# Substitutions in a minibinder against a Pseudomonas GNAT family N-acetyltransferase

Target, a GNAT family N-acetyltransferase from Pseudomonas: MHVEHKLIIRPARETDSPAIAALIDSLVPHILAAPDAPAAEAFMASISPGAIAGYIRNPDYRYLLGFIGETLVGAAAIRDDSHLYHLFVDAQFQRRGIATALWAQLRDTAIAAGNTGAFTVNSSINAIAAYSRLGFVAMGDVQHKNGLQFQPMRLATER

Starting binder: MSINPFENLKKEIIKFVEADIRYYGKLGTLSEEEKEAMYKKYERLFKLHGIDVEILKKIMDKYFP

Predicted structure:
């Protein structure tokens, strides 16, 4: 008998930080063109277990995790209830609505807290299409800064 | 997947490195060899970006007295 496991979303705890860091590390080859470059070391420091524990502890962030069974399959965070800071989904679990569910919960919570629909994200190049499906649109050109390549995007305004 | 650029790279490096050192300092699980490896890793990062290594030494002393 095949048993389907449903996605469970909960707030992150500081003790989750090593697992979150491991999830993000598994995705780095899809994010960075030159992961061994000096500027990449600063990015890697920003996703260390201690850095992630810092985001979880900092009240300016809301950090959510997605689980299927006991497997951590997604991690998402919004900063200042407006900037989608992290959205990472395990490569083997992509295209199952996990990113959509995590984003929806962060978005709805931010709106309930007073956000009037102004949201931004800095997309990796390989994720632009995924963010477009979530309703984001490109905001200017692809940027190159500190050895990182990314597309700034904003949530499109409905009329 | 999201990427967040740094407005002040040196300041952000110091912030992230301190957060990681603090995290392991509070856990109290690192051997002396592991502490030395972490110091050497972050010393290299600081030197690469022109950040005063004395800042790193103070952070290490704060969390690994």

All structures and effects described here are computational predictions, assessed at the binding interface, and none has been measured.

## The helical face and the N-terminal loop

The first mutant changes binder phenylalanine 16 to histidine and histidine 49 to phenylalanine. Phe16, in helix 1, rests on target Ala45, Ser46 and Tyr55, while His49, in helix 2, only grazes target Pro38. The mutant scores above the starting design and becomes the current lead. His16 lies against target Ala45, Ser46 and Ala51 and hydrogen-bonds to Tyr55, and Phe49 covers target Pro38 and Ala42, although binder Phe6 loses contact with Ala42. Both the new hydrogen bond and the nonpolar cover could help, but their effects cannot be separated.

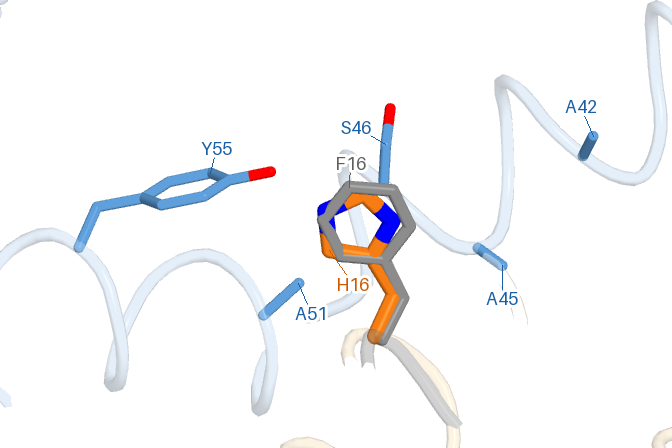
Phenylalanine 16 to histidine near target Ala45, Ser46, Ala51 and Tyr55, with the old side chain gray, the new one orange and target residues blue. These views use one predicted model apiece and draw its polar contacts as dashes; the discussion ignores those that don't recur across predictions.

The next mutant combines methionine 1 to isoleucine, glutamate 7 to lysine and phenylalanine 49 to alanine. Binder Met1 touches target Ile31 and Phe88, and its backbone bonds to Leu87, Ser124 and Tyr131. Glu7 brushes target Lys145, and Phe49 covers Pro38 and Ala42. Computed binding goes down, so the current lead stands. Ile1 keeps the nonpolar contacts but loses the bonds to Leu87 and Tyr131, and neither Lys7 nor Ala49 holds a steady contact. Binder His16 also loses its hydrogen bond, while Ser2 picks up target Tyr131 and Phe6 regains Ala42. Weaker anchoring at position 1 and the missing ring at 49 are both plausible causes.

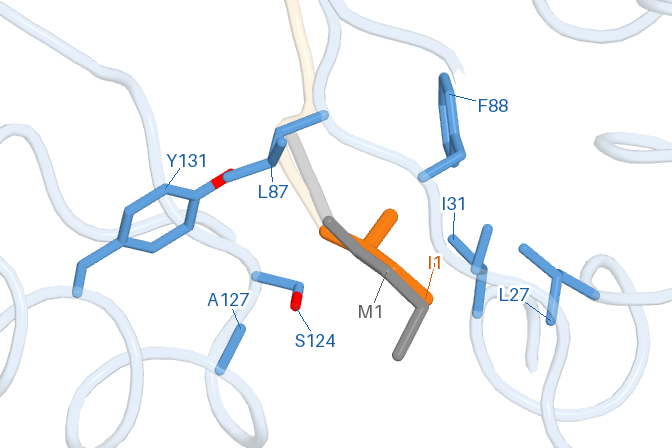
Methionine 1 to isoleucine among target Ile31, Leu87, Phe88, Ser124 and Tyr131.

Methionine 1 to glutamate is paired with leucine 45 to phenylalanine. Binder Met1 sits against target Ile31 and Phe88, and binder Leu45 against target Glu41. The predicted loss is large, and the pair is dropped. No reliable bound arrangement emerges. A carboxylate among nonpolar side chains is a likely cost, though the bulkier Phe45 may contribute.

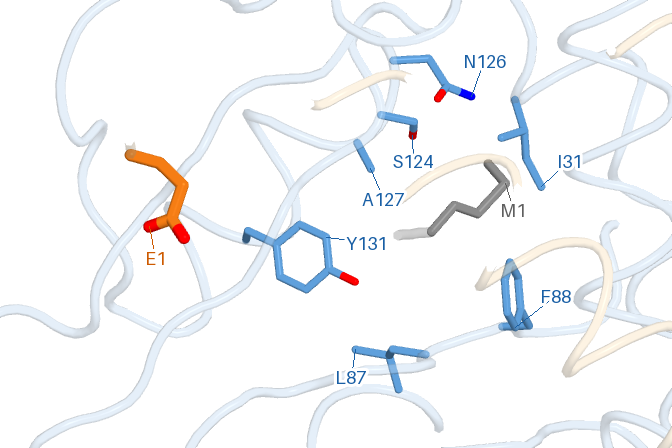
Methionine 1 to glutamate, laid onto the earlier design's pose, near target Ile31, Phe88 and Ser124.

Leucine 9 to isoleucine alters a helix 1 residue that contacts target Asn146. This mutant scores above the current lead and replaces it. Ile9 still meets Asn146, and binder Phe6 recovers its contact with target Ala42. The branched side chain may help seat the nearby loop, an indirect effect that the contacts only suggest.

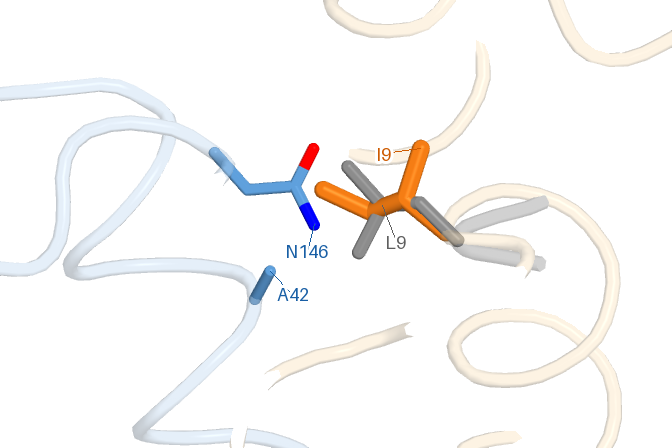
Leucine 9 to isoleucine with target Ala42 and Asn146.

## Contacts around target Gly50 and the strands

Aspartate 20 to glutamate lengthens a binder side chain that lies on target Ser48 and Gly50 and hydrogen-bonds to the Gly50 backbone. The result is a predicted loss, and Asp20 stays. Glu20 keeps that bond and adds one to Ser48. Binder Glu7 gains a salt bridge to target Lys145 and binder Arg22 meets target Arg57, but binder Tyr24 leaves target Pro49. The extra methylene may shift the helix from its preferred seat.

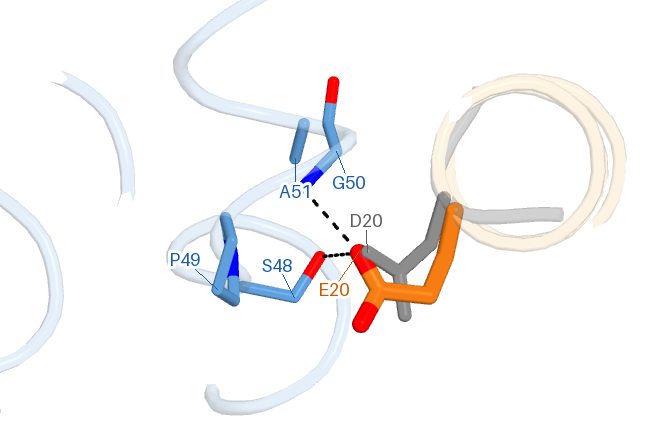
Aspartate 20 to glutamate beside target Ser48, Pro49 and Gly50.

Another mutant joins isoleucine 3 to arginine, phenylalanine 6 to methionine and aspartate 20 to glutamate. Binder Ile3 nestles among target Ile31, Ser124, Leu148 and Phe150, with a backbone bond to Asn122. Phe6 touches target Ala42 and Ser46, and Asp20 sits at Ser48 and Gly50. Computed binding goes down sharply, and nothing is kept. The binder's placement becomes uncertain. Glu20 alone costs less, so the loop substitutions probably add to the damage, perhaps by forcing arginine's charge into a mostly nonpolar site.

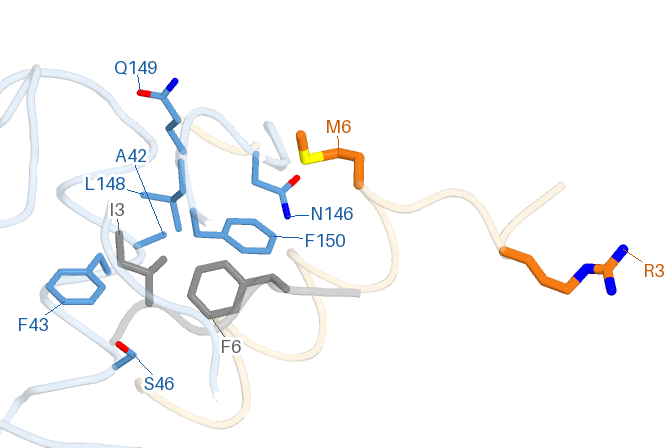
Isoleucine 3 to arginine and phenylalanine 6 to methionine, laid onto the earlier design's pose, near target Ala42, Ser46, Leu148 and Phe150.

Asparagine 4 to serine and isoleucine 9 to valine shorten two binder side chains. Asn4 hydrogen-bonds to target His83 and the backbone of Tyr85, on which it also rests, and Ile9 touches target Asn146. The mutant scores about level with the current lead and is not adopted. Val9 still reaches Asn146, but Ser4 has no lasting partner. Binder Met1 loses target His30 and a bond to Ser124, and binder Ile3 loses Ile31. The contacts do not explain why this costs so little.

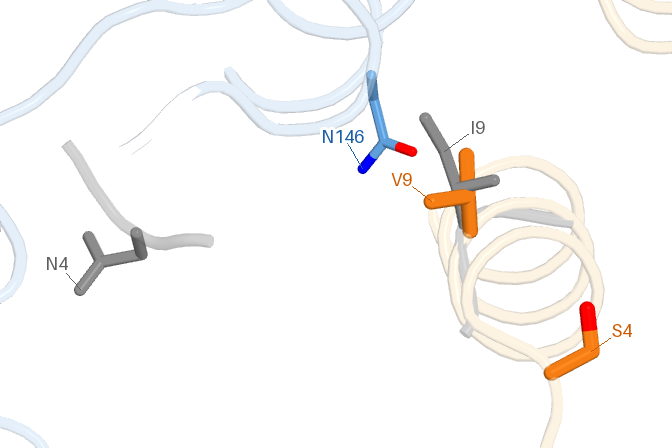
Asparagine 4 to serine and isoleucine 9 to valine, with the old binder laid onto the new pose and target Asn146 drawn.

Aspartate 20 to leucine comes with arginine 44 to serine. Binder Asp20 bonds to the target Gly50 backbone, and binder Arg44, in helix 2, forms a salt bridge with target Glu41. The mutant scores far below the current lead and is set aside. It has no dependable modelled position. Leucine's side chain cannot hydrogen-bond and serine cannot form a salt bridge, so either could be responsible.

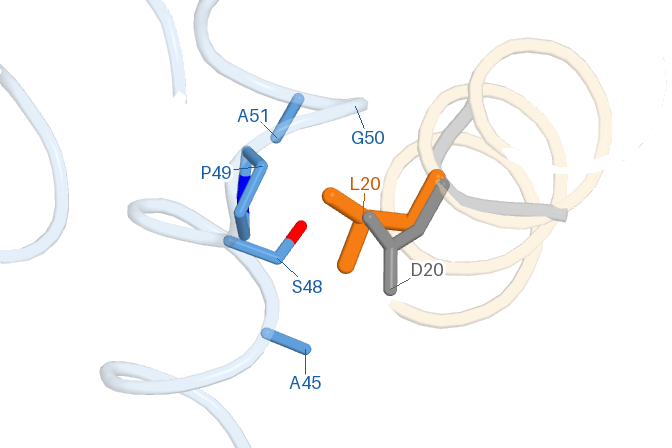
Aspartate 20 to leucine, laid onto the earlier design's pose, near target Ser48, Pro49 and Gly50.

Serine 2 to glutamine replaces a binder residue that hydrogen-bonds to the backbone of target Tyr85. Computed binding is essentially unchanged, and Ser2 is retained. Gln2 reaches target Tyr85, His86, Val121 and Tyr131, and bonds to Tyr131 instead. The wider contact may just offset the lost backbone bond.

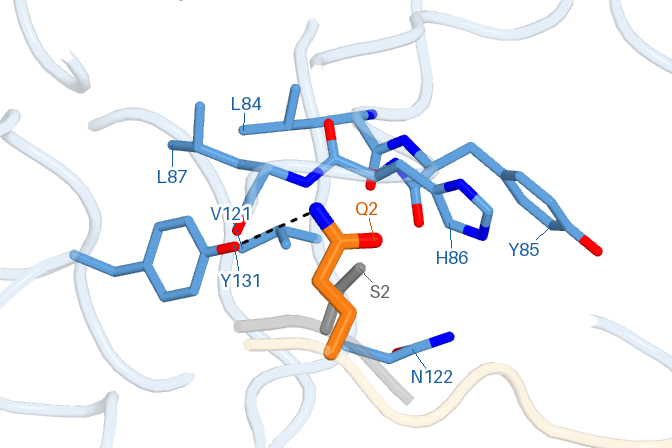
Serine 2 to glutamine among target Tyr85, His86, Val121 and Tyr131.

Aspartate 20 to asparagine removes the charge from the binder side chain at target Ser48 and Gly50 while preserving its size. A large predicted loss follows, and the current lead keeps Asp20. Asn20 still bonds to the Gly50 backbone and adds a bond to Ser48, but binder His16 loses target Ala51 and binder Tyr24 loses Pro49. Read alongside the glutamate mutant, this suggests that both charge and short reach matter, perhaps because a well-placed carboxylate accepts a backbone hydrogen bond more strongly than an amide does.

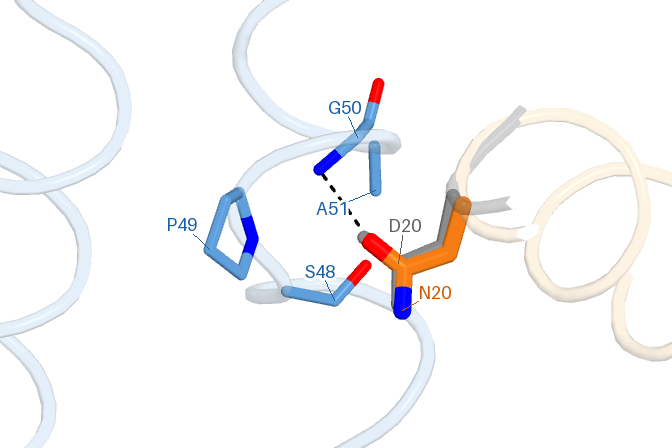
Aspartate 20 to asparagine beside target Ser48, Pro49, Gly50 and Ala51.

## Helix surfaces and the loop anchor

Phenylalanine 49 to tyrosine adds a hydroxyl to the binder ring covering target Pro38 and Ala42. There is no appreciable predicted change, and Phe49 remains. Tyr49 preserves both contacts and bonds to the backbone of target Pro38 and Ala39. These bonds may only repay the cost of taking the hydroxyl out of water.

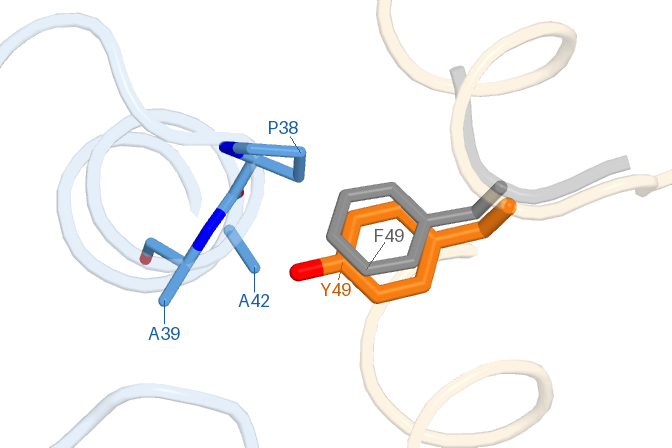
Phenylalanine 49 to tyrosine with target Pro38, Ala39 and Ala42.

Lysine 15 to glutamate reverses a charge in binder helix 1, at a position with no stable target contact. Computed binding goes up, and the mutant becomes the current lead. Glu15 has no target partner either, while binder Phe6 trades target Ser46 for Leu148. The contacts offer no direct explanation, although longer-range electrostatics or a small shift in the binder could be involved.

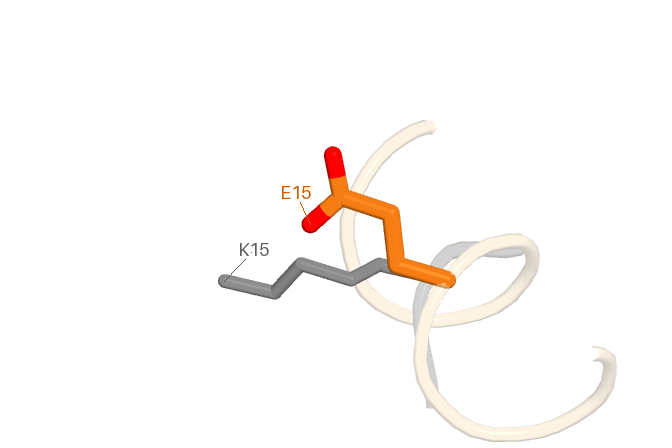
Lysine 15 to glutamate, with no target residue close enough to be drawn.

Serine 2 to tryptophan, aspartate 20 to arginine and tyrosine 24 to methionine are made together. Binder Ser2 bonds to the backbone of target Tyr85 and Leu87, Asp20 to that of Gly50, and Tyr24 rests on target Pro49. The mutant scores far below the current lead and is discarded. No trustworthy complex is predicted. Arg20 has neither the size nor the charge of aspartate, making it a likely cause, but Trp2 could also crowd the target's strands.

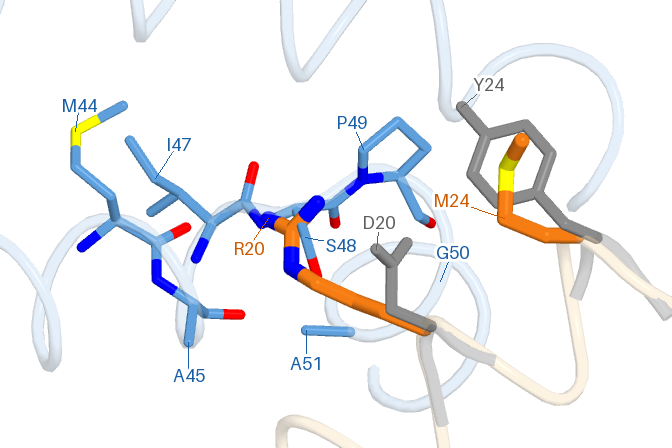
Aspartate 20 to arginine and tyrosine 24 to methionine, laid onto the earlier design's pose, near target Ser48, Pro49 and Gly50.

Methionine 1 to tyrosine accompanies tyrosine 24 to phenylalanine. Binder Met1 touches target Leu27, His30, Ile31 and Phe88, with backbone bonds to Ser124, and Tyr24 lies on target Pro49. The pair gives a predicted loss and is not carried forward. Tyr1 gives up His30 but bonds to target Gln94 and the Val89 backbone, while Phe24 stays on Pro49. A rigid ring may fit position 1 less well than flexible methionine, though the missing hydroxyl at 24 cannot be excluded.

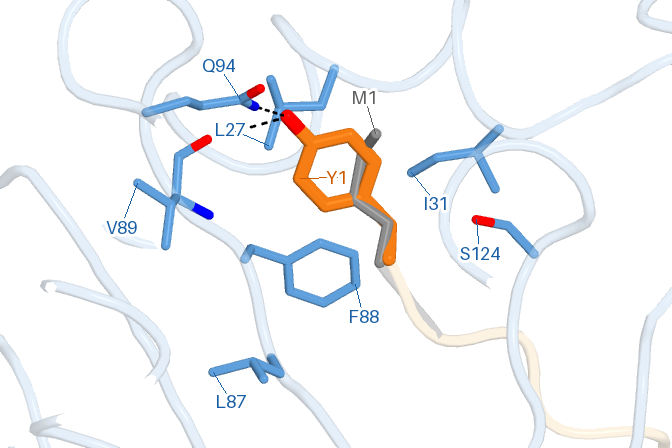
Methionine 1 to tyrosine among target Leu27, Ile31, Phe88, Val89 and Gln94.

The next substitutions are proline 5 to asparagine, arginine 44 to glutamate and leucine 45 to histidine. Binder Pro5 contacts target Asn122, Lys145 and Phe150, Arg44 pairs with target Glu41, and Leu45 touches Glu41 and Ala42. Computed binding goes down steeply, leaving the current lead in place. The mutant cannot be positioned with confidence. Glu44 would be expected to repel Glu41, and losing proline may loosen the loop, but no single cause is isolated.

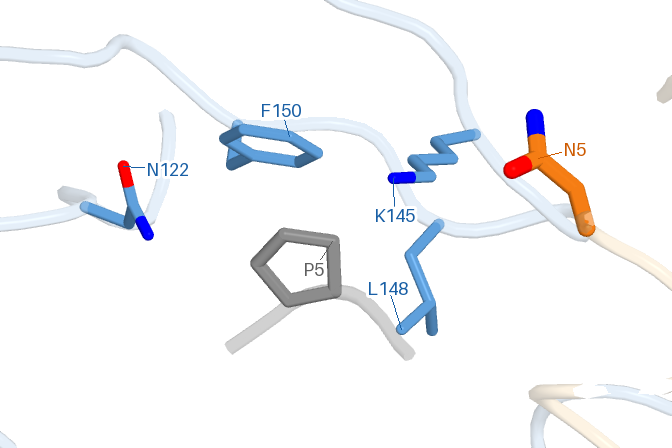
Proline 5 to asparagine, laid onto the earlier design's pose, near target Asn122, Lys145 and Phe150.

Tyrosine 24 to tryptophan enlarges the binder ring on target Pro49. The mutant scores about the same as the current lead, which is retained. Trp24 touches only Pro49, so the added ring area apparently finds nothing more to cover.

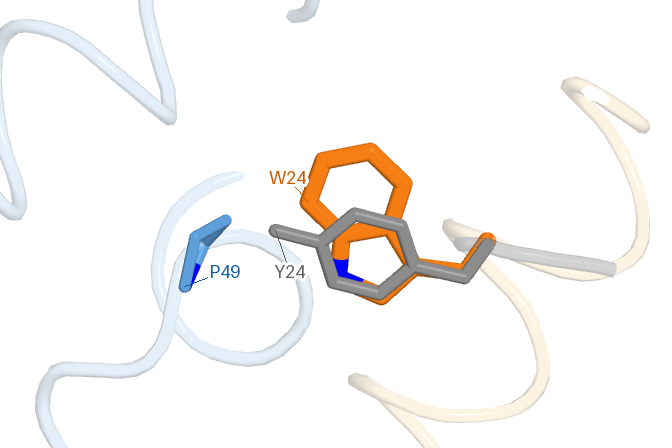
Tyrosine 24 to tryptophan with target Pro49.

Isoleucine 3 to valine is combined with tyrosine 24 to tryptophan and methionine 60 to tryptophan. Binder Ile3 touches target Ile31, Ser124 and Leu148 and shares a backbone bond with Asn122. Tyr24 rests on target Pro49, and Met60, in helix 3, makes no steady target contact. The result is a predicted gain, and all three are kept. Val3 preserves the earlier contacts and also reaches target Leu32 and Phe150, perhaps because a smaller side chain settles in more closely. Trp24 stays on Pro49 and is neutral alone, which points to Val3 or Trp60. Trp60 has no lasting target contact, but an indirect effect remains possible.

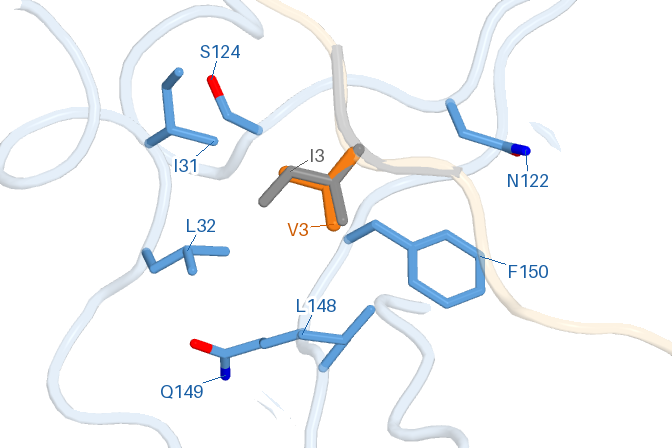
Isoleucine 3 to valine among target Ile31, Leu32, Ser124, Leu148 and Phe150.

## What the predictions favor at this interface

That mutant is the best design overall. It carries Val3, Ile9, Glu15, His16, Trp24, Phe49 and Trp60, scores far above the start, and has a confidently predicted interface.

Final binder: MSVNPFENIKKEIIEHVEADIRYWGKLGTLSEEEKEAMYKKYERLFKLFGIDVEILKKIWDKYFP

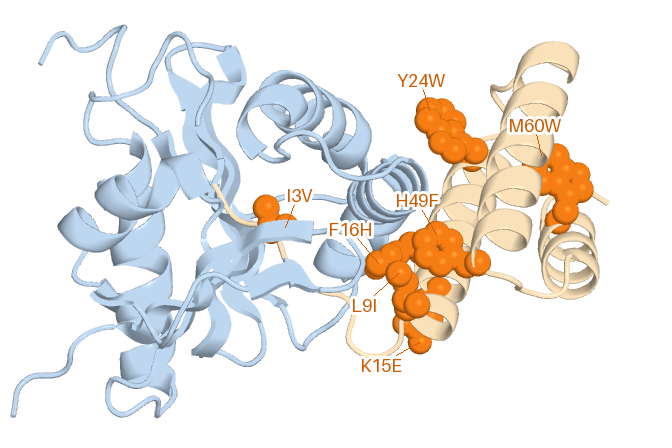
The whole final complex, with the target pale blue, the binder pale orange and side chains that differ from the start as orange spheres.

The predictions favor an N-terminal binder loop whose backbone bonds to target Leu87, Asn122 and Ser124. Flexible, nonpolar Met1 suits target Leu27, His30, Ile31 and Phe88, and a small branched residue at position 3 suits Ile31, Leu32, Leu148 and Phe150. Binder Pro5 and Phe6 extend this packing, while positions 2 and 4 tolerate some other polar side chains.

In binder helix 1, the clearest preference is for aspartate at 20, against target Ser48 and Gly50, where even glutamate and asparagine lower computed binding. Isoleucine is favored over leucine at 9, and glutamate over lysine at 15. His16 lies on target Ala45, Ser46 and Ala51, though its bond to Tyr55 is absent from the final model. Tyrosine and tryptophan serve equally at 24, over target Pro49. In helix 2, the models support an aromatic ring at 49 over target Pro38 and Ala42, and Arg44 opposite target Glu41.

Charges at binder positions 1 and 3 and loss of Arg44 look best avoided, although each appears only alongside other substitutions. Extra hydrogen bonds or bulk do not by themselves promise a predicted gain against this target.